# Nanobody variants against archaeal Spt4

The target is the archaeal transcription elongation factor Spt4.

Target sequence: MNMGKACRQCRYVLESGDKCPVCGSTAFTTFWRGYVIIIDPEKSDIAKKMGITSRGKYALRLSR

Starting nanobody (VHH) sequence: DVQLVESGGGLVQPGGSLRLSCAASGFLISRADMGWFRQAPGKEREFIGAIISDEVTLFYAISEKGRFTISRDNSKNTLYLQMNSLRPEDTAVYYCAKILTLDVDYSYDYDYWGQGTLVTVSS

Here is the predicted structure of the unmutated complex.
């Protein structure tokens, strides 16, 4: 199953493309485990703890 | 007294869907972090995912990649787990839990959990 790729800089997960829409990085990994969905980063204490400022899916752990 | 009662388990064919319910009493689920876990025979308990009390943060384990969705109905004080595309490997007792802590590195600790509901996926 295609899980997408995670940005190595900010952990944003995207299905396709070559540039992270959140931070602009081109460095990705397909080796990641777990994810968090942030619907509203201004209301999410977890998003604040992770430094997440844009809604989306973010990898919890990068393996490589 | 805090009590969590899981229901909705049963026998289902591979590829099928099932919705589990977790009725909570003794606290408001709207003010708690709630999670789903499962334990297959002979295996250790596995984290499935969690919904945070802020209603805007959801955690999911990598192994369940979009097949499972956690939701809740605060008016019924009930947590749900919608399971789609079920496989024989999903056969387990499913538990809901009131989560005490959940760290961004996937670490968690429980406050309470229920007695579970059995899901069997077989052809």
């Amino acid at each position: 199953m295609n899980m997408g790729k995670a940005c190595r800089q900010c952990r944003y997960v995207l299905e396709s493309g070559d540039k992270c829409p959140v931070c602009g990085s081109t460095a990705f990994t397909t080796f990641w485990r777990g994810y968090v969905i942030i619907i509203d980063p201004e209301k999410s204490d977890i998003a604040k703890k992770m430094g997440i400022t844009s809604r989306g899916k973010y990898a919890l752990r990068l393996s490589r | 007294d805090v009590q969590l009662v899981e229901s909705g388990g049963g026998l289902v064919q591979p590829g099928g869907s099932l919705r589990l319910s977790c009725a909570a009493s003794g606290f408001l689920i709207s003010r708690a972090d709630m999670g789903w876990f499962r334990q297959a025979p002979g295996k250790e308990r596995e984290f499935i995912g969690a919904i945070i009390s802020d209603e805007v943060t959801l955690f999911y384990a990598i192994s369940e990649k979009g097949r499972f969705t956690i939701s809740r109905d605060n008016s019924k004080n009930t947590l749900y787990l919608q399971m789609n595309s079920l496989r024989p490997e999903d056969t387990a007792v499913y538990y809901c839990a009131k989560i005490l802590t959940l760290d961004v590195d996937y670490s968690y600790d429980y406050d309470y959990w229920g007695q579970g509901t059995l899901v069997t996926v077989s052809s």

All structures and binding effects described here are predicted by computation, and none has been measured.

## 1. T57P

The binder's T57, in CDR2, hydrogen-bonds to target S44 and rests against target I46. With proline here, the variant underperforms the starting design in silico and is dropped.

No reliable bound arrangement emerges, so the explanation has to come from general chemistry. Proline has no hydroxyl to offer S44 and also restricts the backbone, and either could account for the loss.

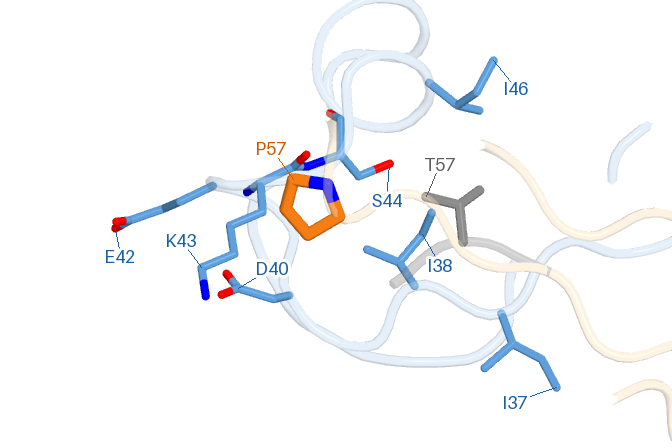
T57P overlaid on the earlier design's pose, with the old side chain in gray, the new one in orange and target residues, including S44 and I46, in blue. Dashes in these pictures mark polar contacts in a single prediction; only those that persist from model to model count as bonds in the text.

## 2. Y106L

In the binder's CDR3, Y106 lies against target L60. The leucine variant is a better predicted binder than the starting design and becomes the best design so far.

L106 meets the same target residue, so the contacts alone don't explain the gain. Possibly a smaller aliphatic side chain fits beside L60 more comfortably than an aromatic ring with a polar tip.

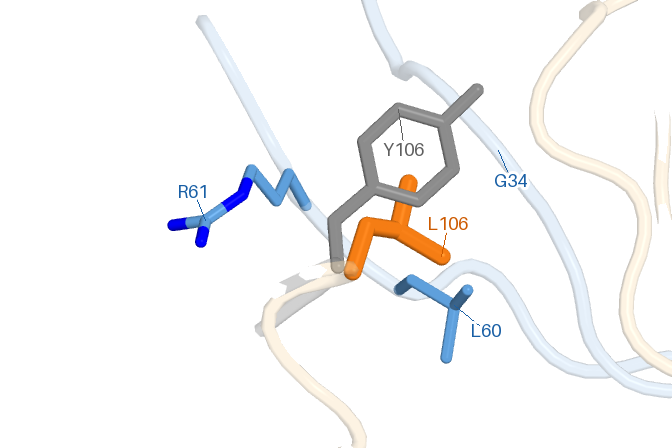
Y106L beside target G34, L60 and R61.

## 3. T57Y

This swap puts tyrosine in place of binder T57, the partner of target S44 and I46. The variant scores far below the best design so far, and threonine stays.

The prediction cannot place this nanobody with confidence. Tyrosine does have a hydroxyl, but carries it at the far end of a bulky ring, probably too distant from the backbone to reproduce threonine's hydrogen bond.

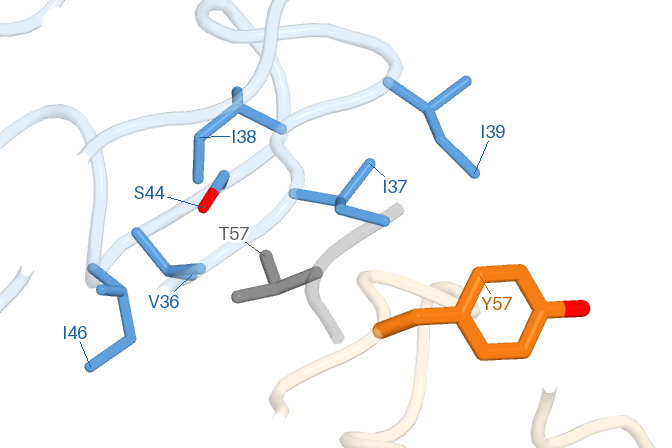
T57Y superimposed on the earlier pose, among target V36, I37, I38, I39, S44 and I46.

## 4. T57M

Methionine now replaces binder T57, which makes a polar contact with target S44 and a nonpolar one with target I46. The swap is predicted to diminish binding sharply and is not kept.

There is no trustworthy pose from which to read new contacts. Methionine is flexible and hydrophobic, which might suit I46, but it is longer than threonine and lacks the hydroxyl. Hydrophobicity alone appears insufficient here.

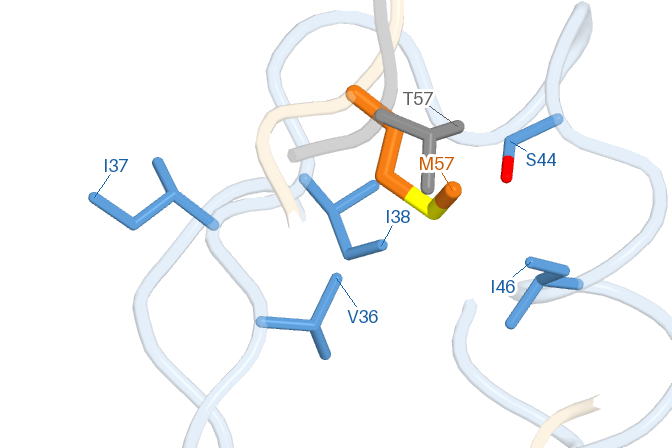
T57M with target V36, I37, I38, S44 and I46.

## 5. D54E

The binder's D54, in CDR2, only grazes target K43, S44 and D45. Lengthening it to glutamate gives a much poorer predicted binder than the best design so far, so aspartate remains.

The variant's binding mode is uncertain. Since the charge is unchanged, the likely issue is reach or local geometry. Aspartate often stabilizes turns by bonding to nearby backbone, a job that an extra methylene can spoil.

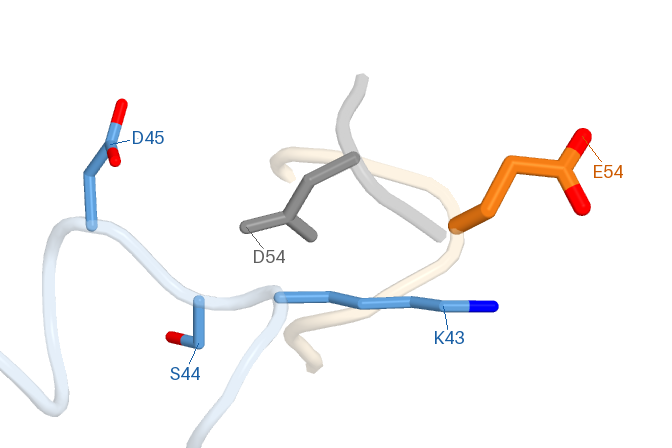
D54E laid over the earlier pose, near target K43, S44 and D45.

## 6. V104G

V104 in the binder's CDR3 sits against I46 and M50 on a target helix. The glycine variant scores about level with the best design so far and is not carried forward.

G104 makes only faint contact with target L60, and the salt bridge from binder D103 to target K49 disappears. Meanwhile, binder I52 comes to rest on target I46. That new packing may offset the losses, so an unchanged outcome need not mean an unchanged interface.

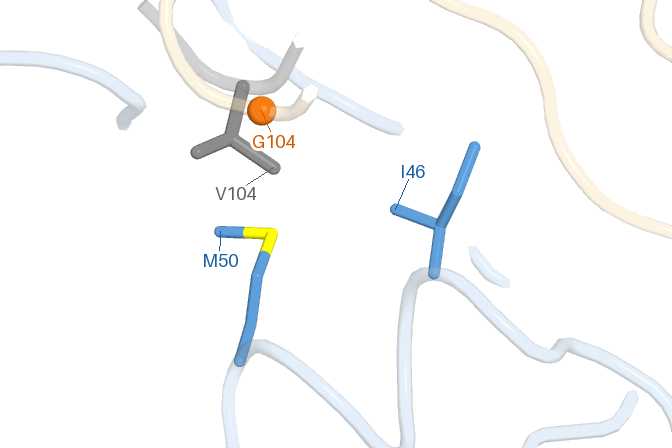
V104G next to target I46 and M50.

## 7. L58A

The binder's L58, in CDR2, forms a main-chain hydrogen bond with the backbone of target I37 and leans on target I39. Trimmed to alanine, it yields a variant that heavily underperforms the best design so far in silico. Leucine is retained.

No dependable complex is predicted. Alanine could in principle make the same backbone bond, which suggests that the missing ingredient is enough side chain to cover I39.

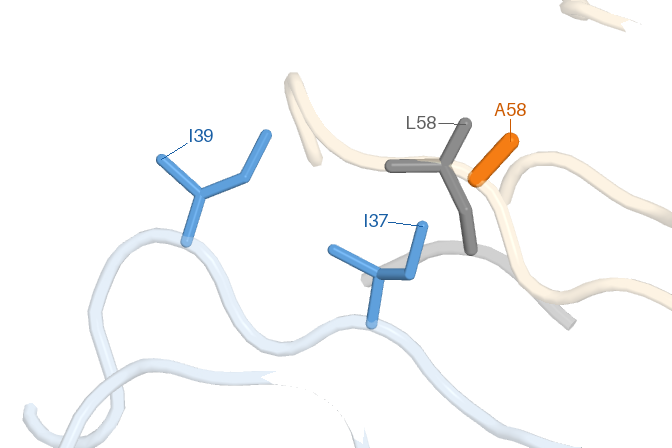
L58A placed on the earlier pose, with target I37 and I39.

## 8. E55G

Binder E55, also in CDR2, has just a glancing contact with target I39. Swapping it for glycine is predicted to boost binding, and the best design so far now carries E55G+Y106L.

G55 is similarly peripheral to I39, so no new contact accounts for the gain. Glycine may let the loop turn more easily, or it may help to remove a charge near a hydrophobic residue.

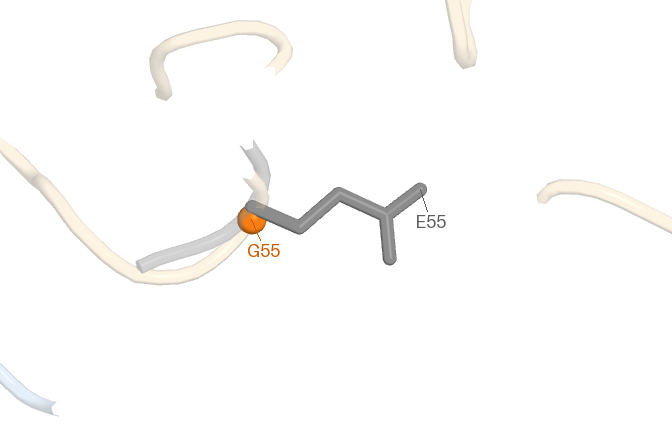
E55G, with no target residue near enough to be drawn.

## 9. I52L

In the best design so far, CDR2 residue I52 has no consistent contact with the target. The leucine variant scores above that design, and I52L is carried forward.

L52 lightly brushes target I46. Leucine has the same size as isoleucine but branches farther from the backbone, so it may settle better between the loop and the target helix. The contact is too faint to make that more than a guess.

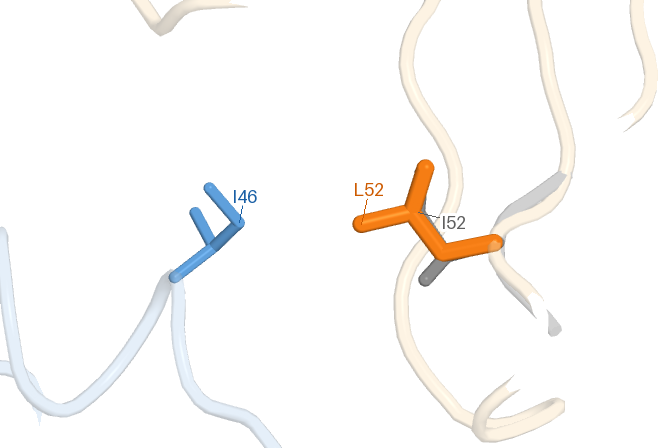
I52L alongside target I46.

## 10. T57V

Valine takes the place of binder T57, which still bonds to target S44 and touches target I46. The result is a far poorer predicted binder than the best design so far, and it is discarded.

Although no convincing pose emerges, the comparison is informative. Valine has nearly threonine's shape, with a methyl where the hydroxyl was. Together with proline, tyrosine and methionine, it points to a need for a hydroxyl close to the backbone, within reach of S44.

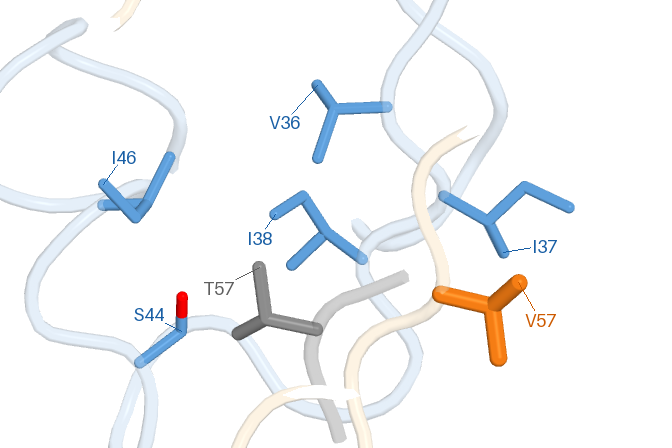
T57V overlaid on the earlier pose, with target residues including I38, S44 and I46.

## 11. L58Y

Binder L58 pairs its backbone with that of target I37 and covers target I39. With tyrosine in its place, predicted binding is essentially unchanged, and the best design so far keeps leucine.

Y58 preserves both interactions. Set beside the alanine result, this suggests that the position needs a substantial nonpolar surface against I39, and that either an aliphatic or an aromatic group can supply it.

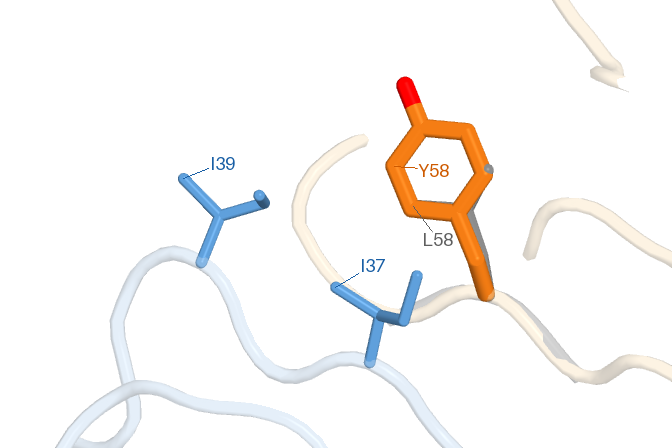
L58Y with target I37 and I39.

## 12. D54L

This swap exchanges binder D54, at the fringe of target K43, S44 and D45, for leucine. The variant scores well below the best design so far and is set aside.

Its placement on the target is unresolved. Leucine roughly matches aspartate in length and branching but has neither its charge nor its hydrogen-bond acceptors. That probably suits this polar neighborhood badly, and could also remove support for the binder's own loop.

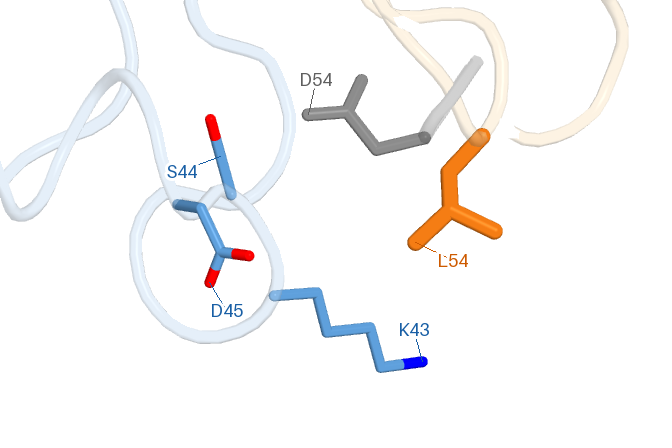
D54L near target K43, S44 and D45.

## 13. F59R

F59 in the binder's CDR2 nestles against target V36, I46 and L60. Arginine here is predicted to diminish binding greatly, so phenylalanine stays.

The model offers no firm pose for the variant. These target residues form a hydrophobic patch with nothing to balance a charge, so arginine would probably lose the ring's packing and pay a penalty for shedding water as well.

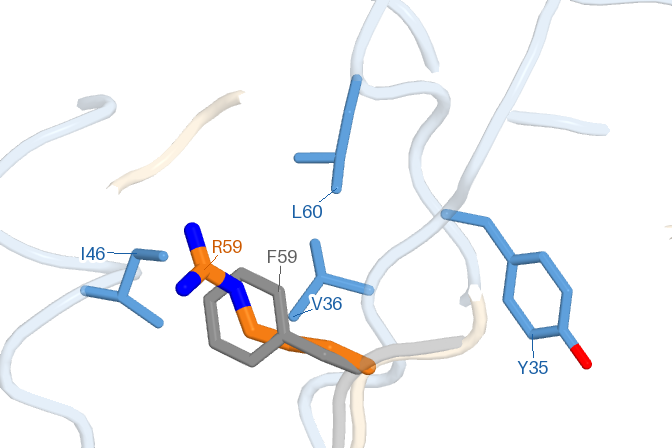
F59R among target Y35, V36, I46 and L60.

## 14. Y110V

The binder's Y110 lies in CDR3 and makes no lasting contact with the target. The valine variant outperforms the best design so far in silico, and Y110V joins I52L+E55G+Y106L.

V110 does not engage the target steadily either, which leaves the gain unexplained by contacts. An indirect effect on the shape of CDR3 is plausible.

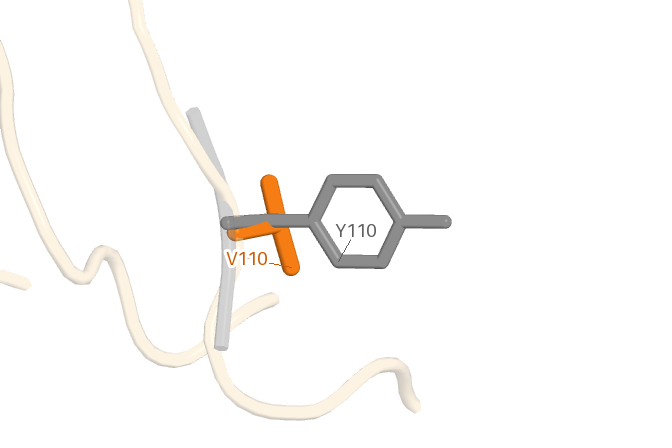
Y110V, with no target residue within drawing distance.

## 15. D54Q

Glutamine replaces binder D54, which only skims target K43, S44 and D45. This variant is a much poorer predicted binder than the best design so far and is not adopted.

Q54 gains a hydrogen bond to the backbone of target K43. Elsewhere, though, binder V56 and L58 lose their packing against target I39, and binder I62 loses target R33. With glutamate and leucine also faring badly, the likely lesson is that a short carboxylate helps hold CDR2 in position.

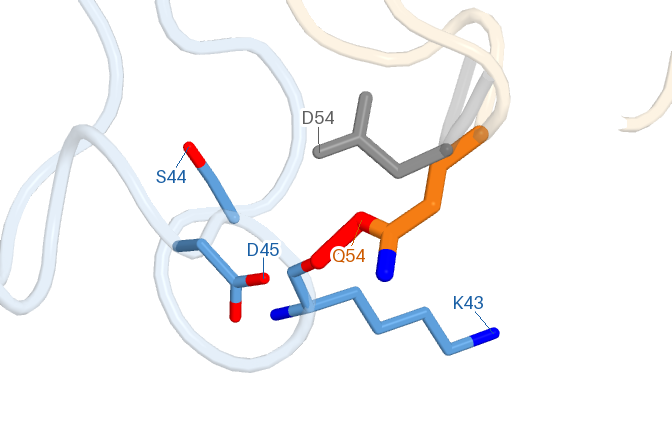
D54Q beside target K43, S44 and D45.

## 16. V56F

The binder's V56, in CDR2, shares a backbone hydrogen bond with target I39 and fits against target I39, D40, K43 and S44. The phenylalanine variant underperforms the best design so far by a wide margin in silico, and valine is kept.

F56 retains the backbone bond and most of the packing but no longer rests on S44. The ring may be too large to sit as valine does, next to the serine that binder T57 also uses.

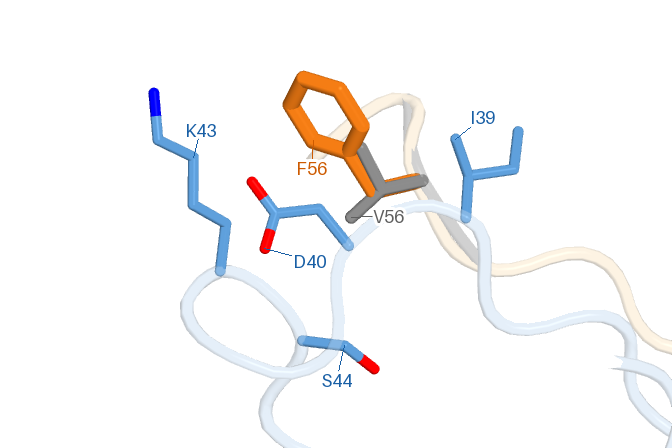
V56F with target I39, D40, K43 and S44.

## 17. V104G

Glycine again replaces binder V104, which contacts target I46 and M50, in a design that has since acquired I52L+E55G+Y110V. This time the variant scores below the best design so far, so valine remains.

As in variant 6, G104 hardly reaches target L60, and binder D103 loses its salt bridge to target K49. Now, however, binder position 52 gains no packing on I46. The missing compensation may explain the difference, though none of the intervening swaps is isolated as the cause.

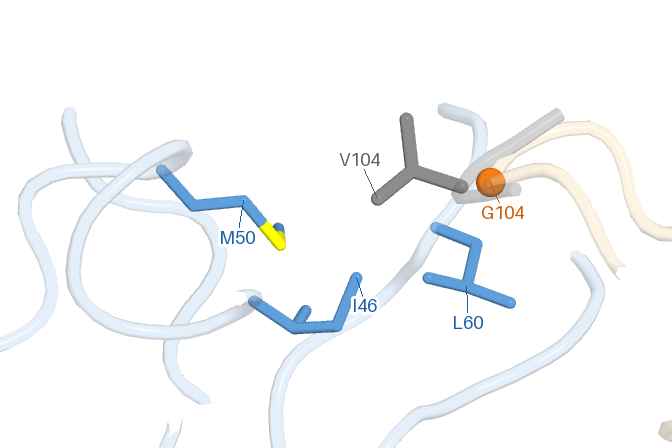
V104G near target I46, M50 and L60.

## 18. T101K

Binder T101, in CDR3, has no persistent partner on the target. Lysine here neither boosts nor diminishes predicted binding appreciably, and the swap is left out.

K101 finds no steady partner either. The side chain may point toward solvent, where extra length and charge would matter little.

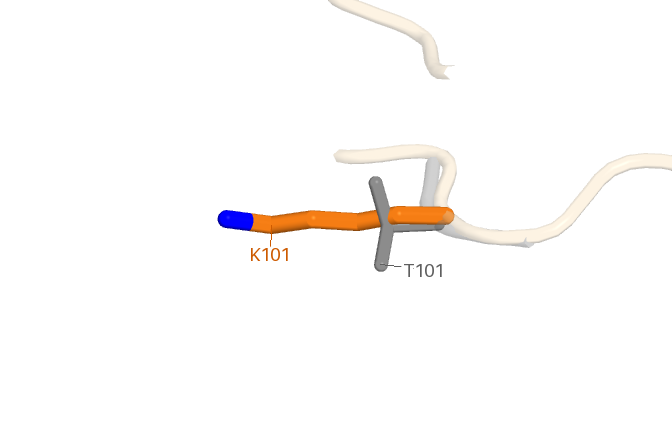
T101K, with no target residue close enough to appear.

## 19. L58Y

Tyrosine is again swapped in for binder L58, the partner of target I37 and I39, now with Y110V present. The variant scores on a par with the best design so far, which keeps its leucine.

Y58 maintains the backbone bond to I37 and the packing against I39, while binder T57 picks up contact with target I38. That addition brings no evident benefit, and leucine and tyrosine again look interchangeable.

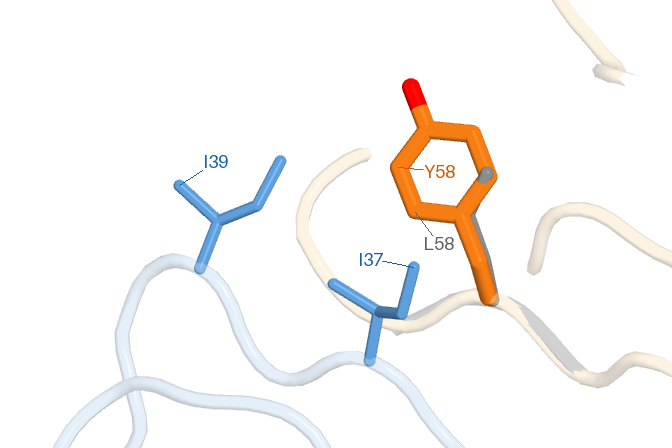
L58Y against target I37 and I39.

## The overall best design and what the predictions favor

The best design overall carries I52L+E55G+Y106L+Y110V. It is a far better predicted binder than the starting design, and its interface is modelled with confidence.

Final sequence: DVQLVESGGGLVQPGGSLRLSCAASGFLISRADMGWFRQAPGKEREFIGAILSDGVTLFYAISEKGRFTISRDNSKNTLYLQMNSLRPEDTAVYYCAKILTLDVDLSYDVDYWGQGTLVTVSS

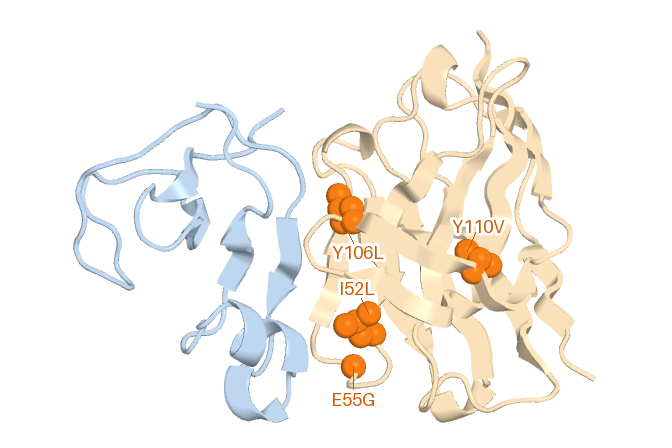
The whole final complex, with the target in pale blue, the binder in pale orange and the side chains that differ from the start as orange spheres.

The predictions favor a binder that lays CDR2 and the adjoining framework along the target's Y35 to I39 stretch. Binder V56, L58 and Y60 make backbone hydrogen bonds with target I39, I37 and Y35, respectively. Along this binder segment, the preferred side chains are a compact valine at 56, threonine at 57 for target S44, leucine or tyrosine at 58 to cover target I39, and phenylalanine at 59 for the hydrophobic patch of target V36, I46 and L60. Aspartate is strongly favored at binder position 54 despite its marginal contact.

In CDR3, the predictions favor V104 against target I46 and M50, and leucine over tyrosine at 106 against target L60. The final model also has binder D103 paired with target K49, binder I62 on target W32 and R33, and binder E64 hydrogen-bonded to target Y35, though no swap tests those residues directly. Binder L52, G55 and V110 each improve predicted binding with little or no target contact, perhaps by shaping the loops.

The binder changes to avoid, on these predictions, are replacing D54 or T57 even with close relatives, putting a bulky ring at 56, cutting 58 down to alanine, placing arginine at 59, and removing the side chain at 104 from the final design.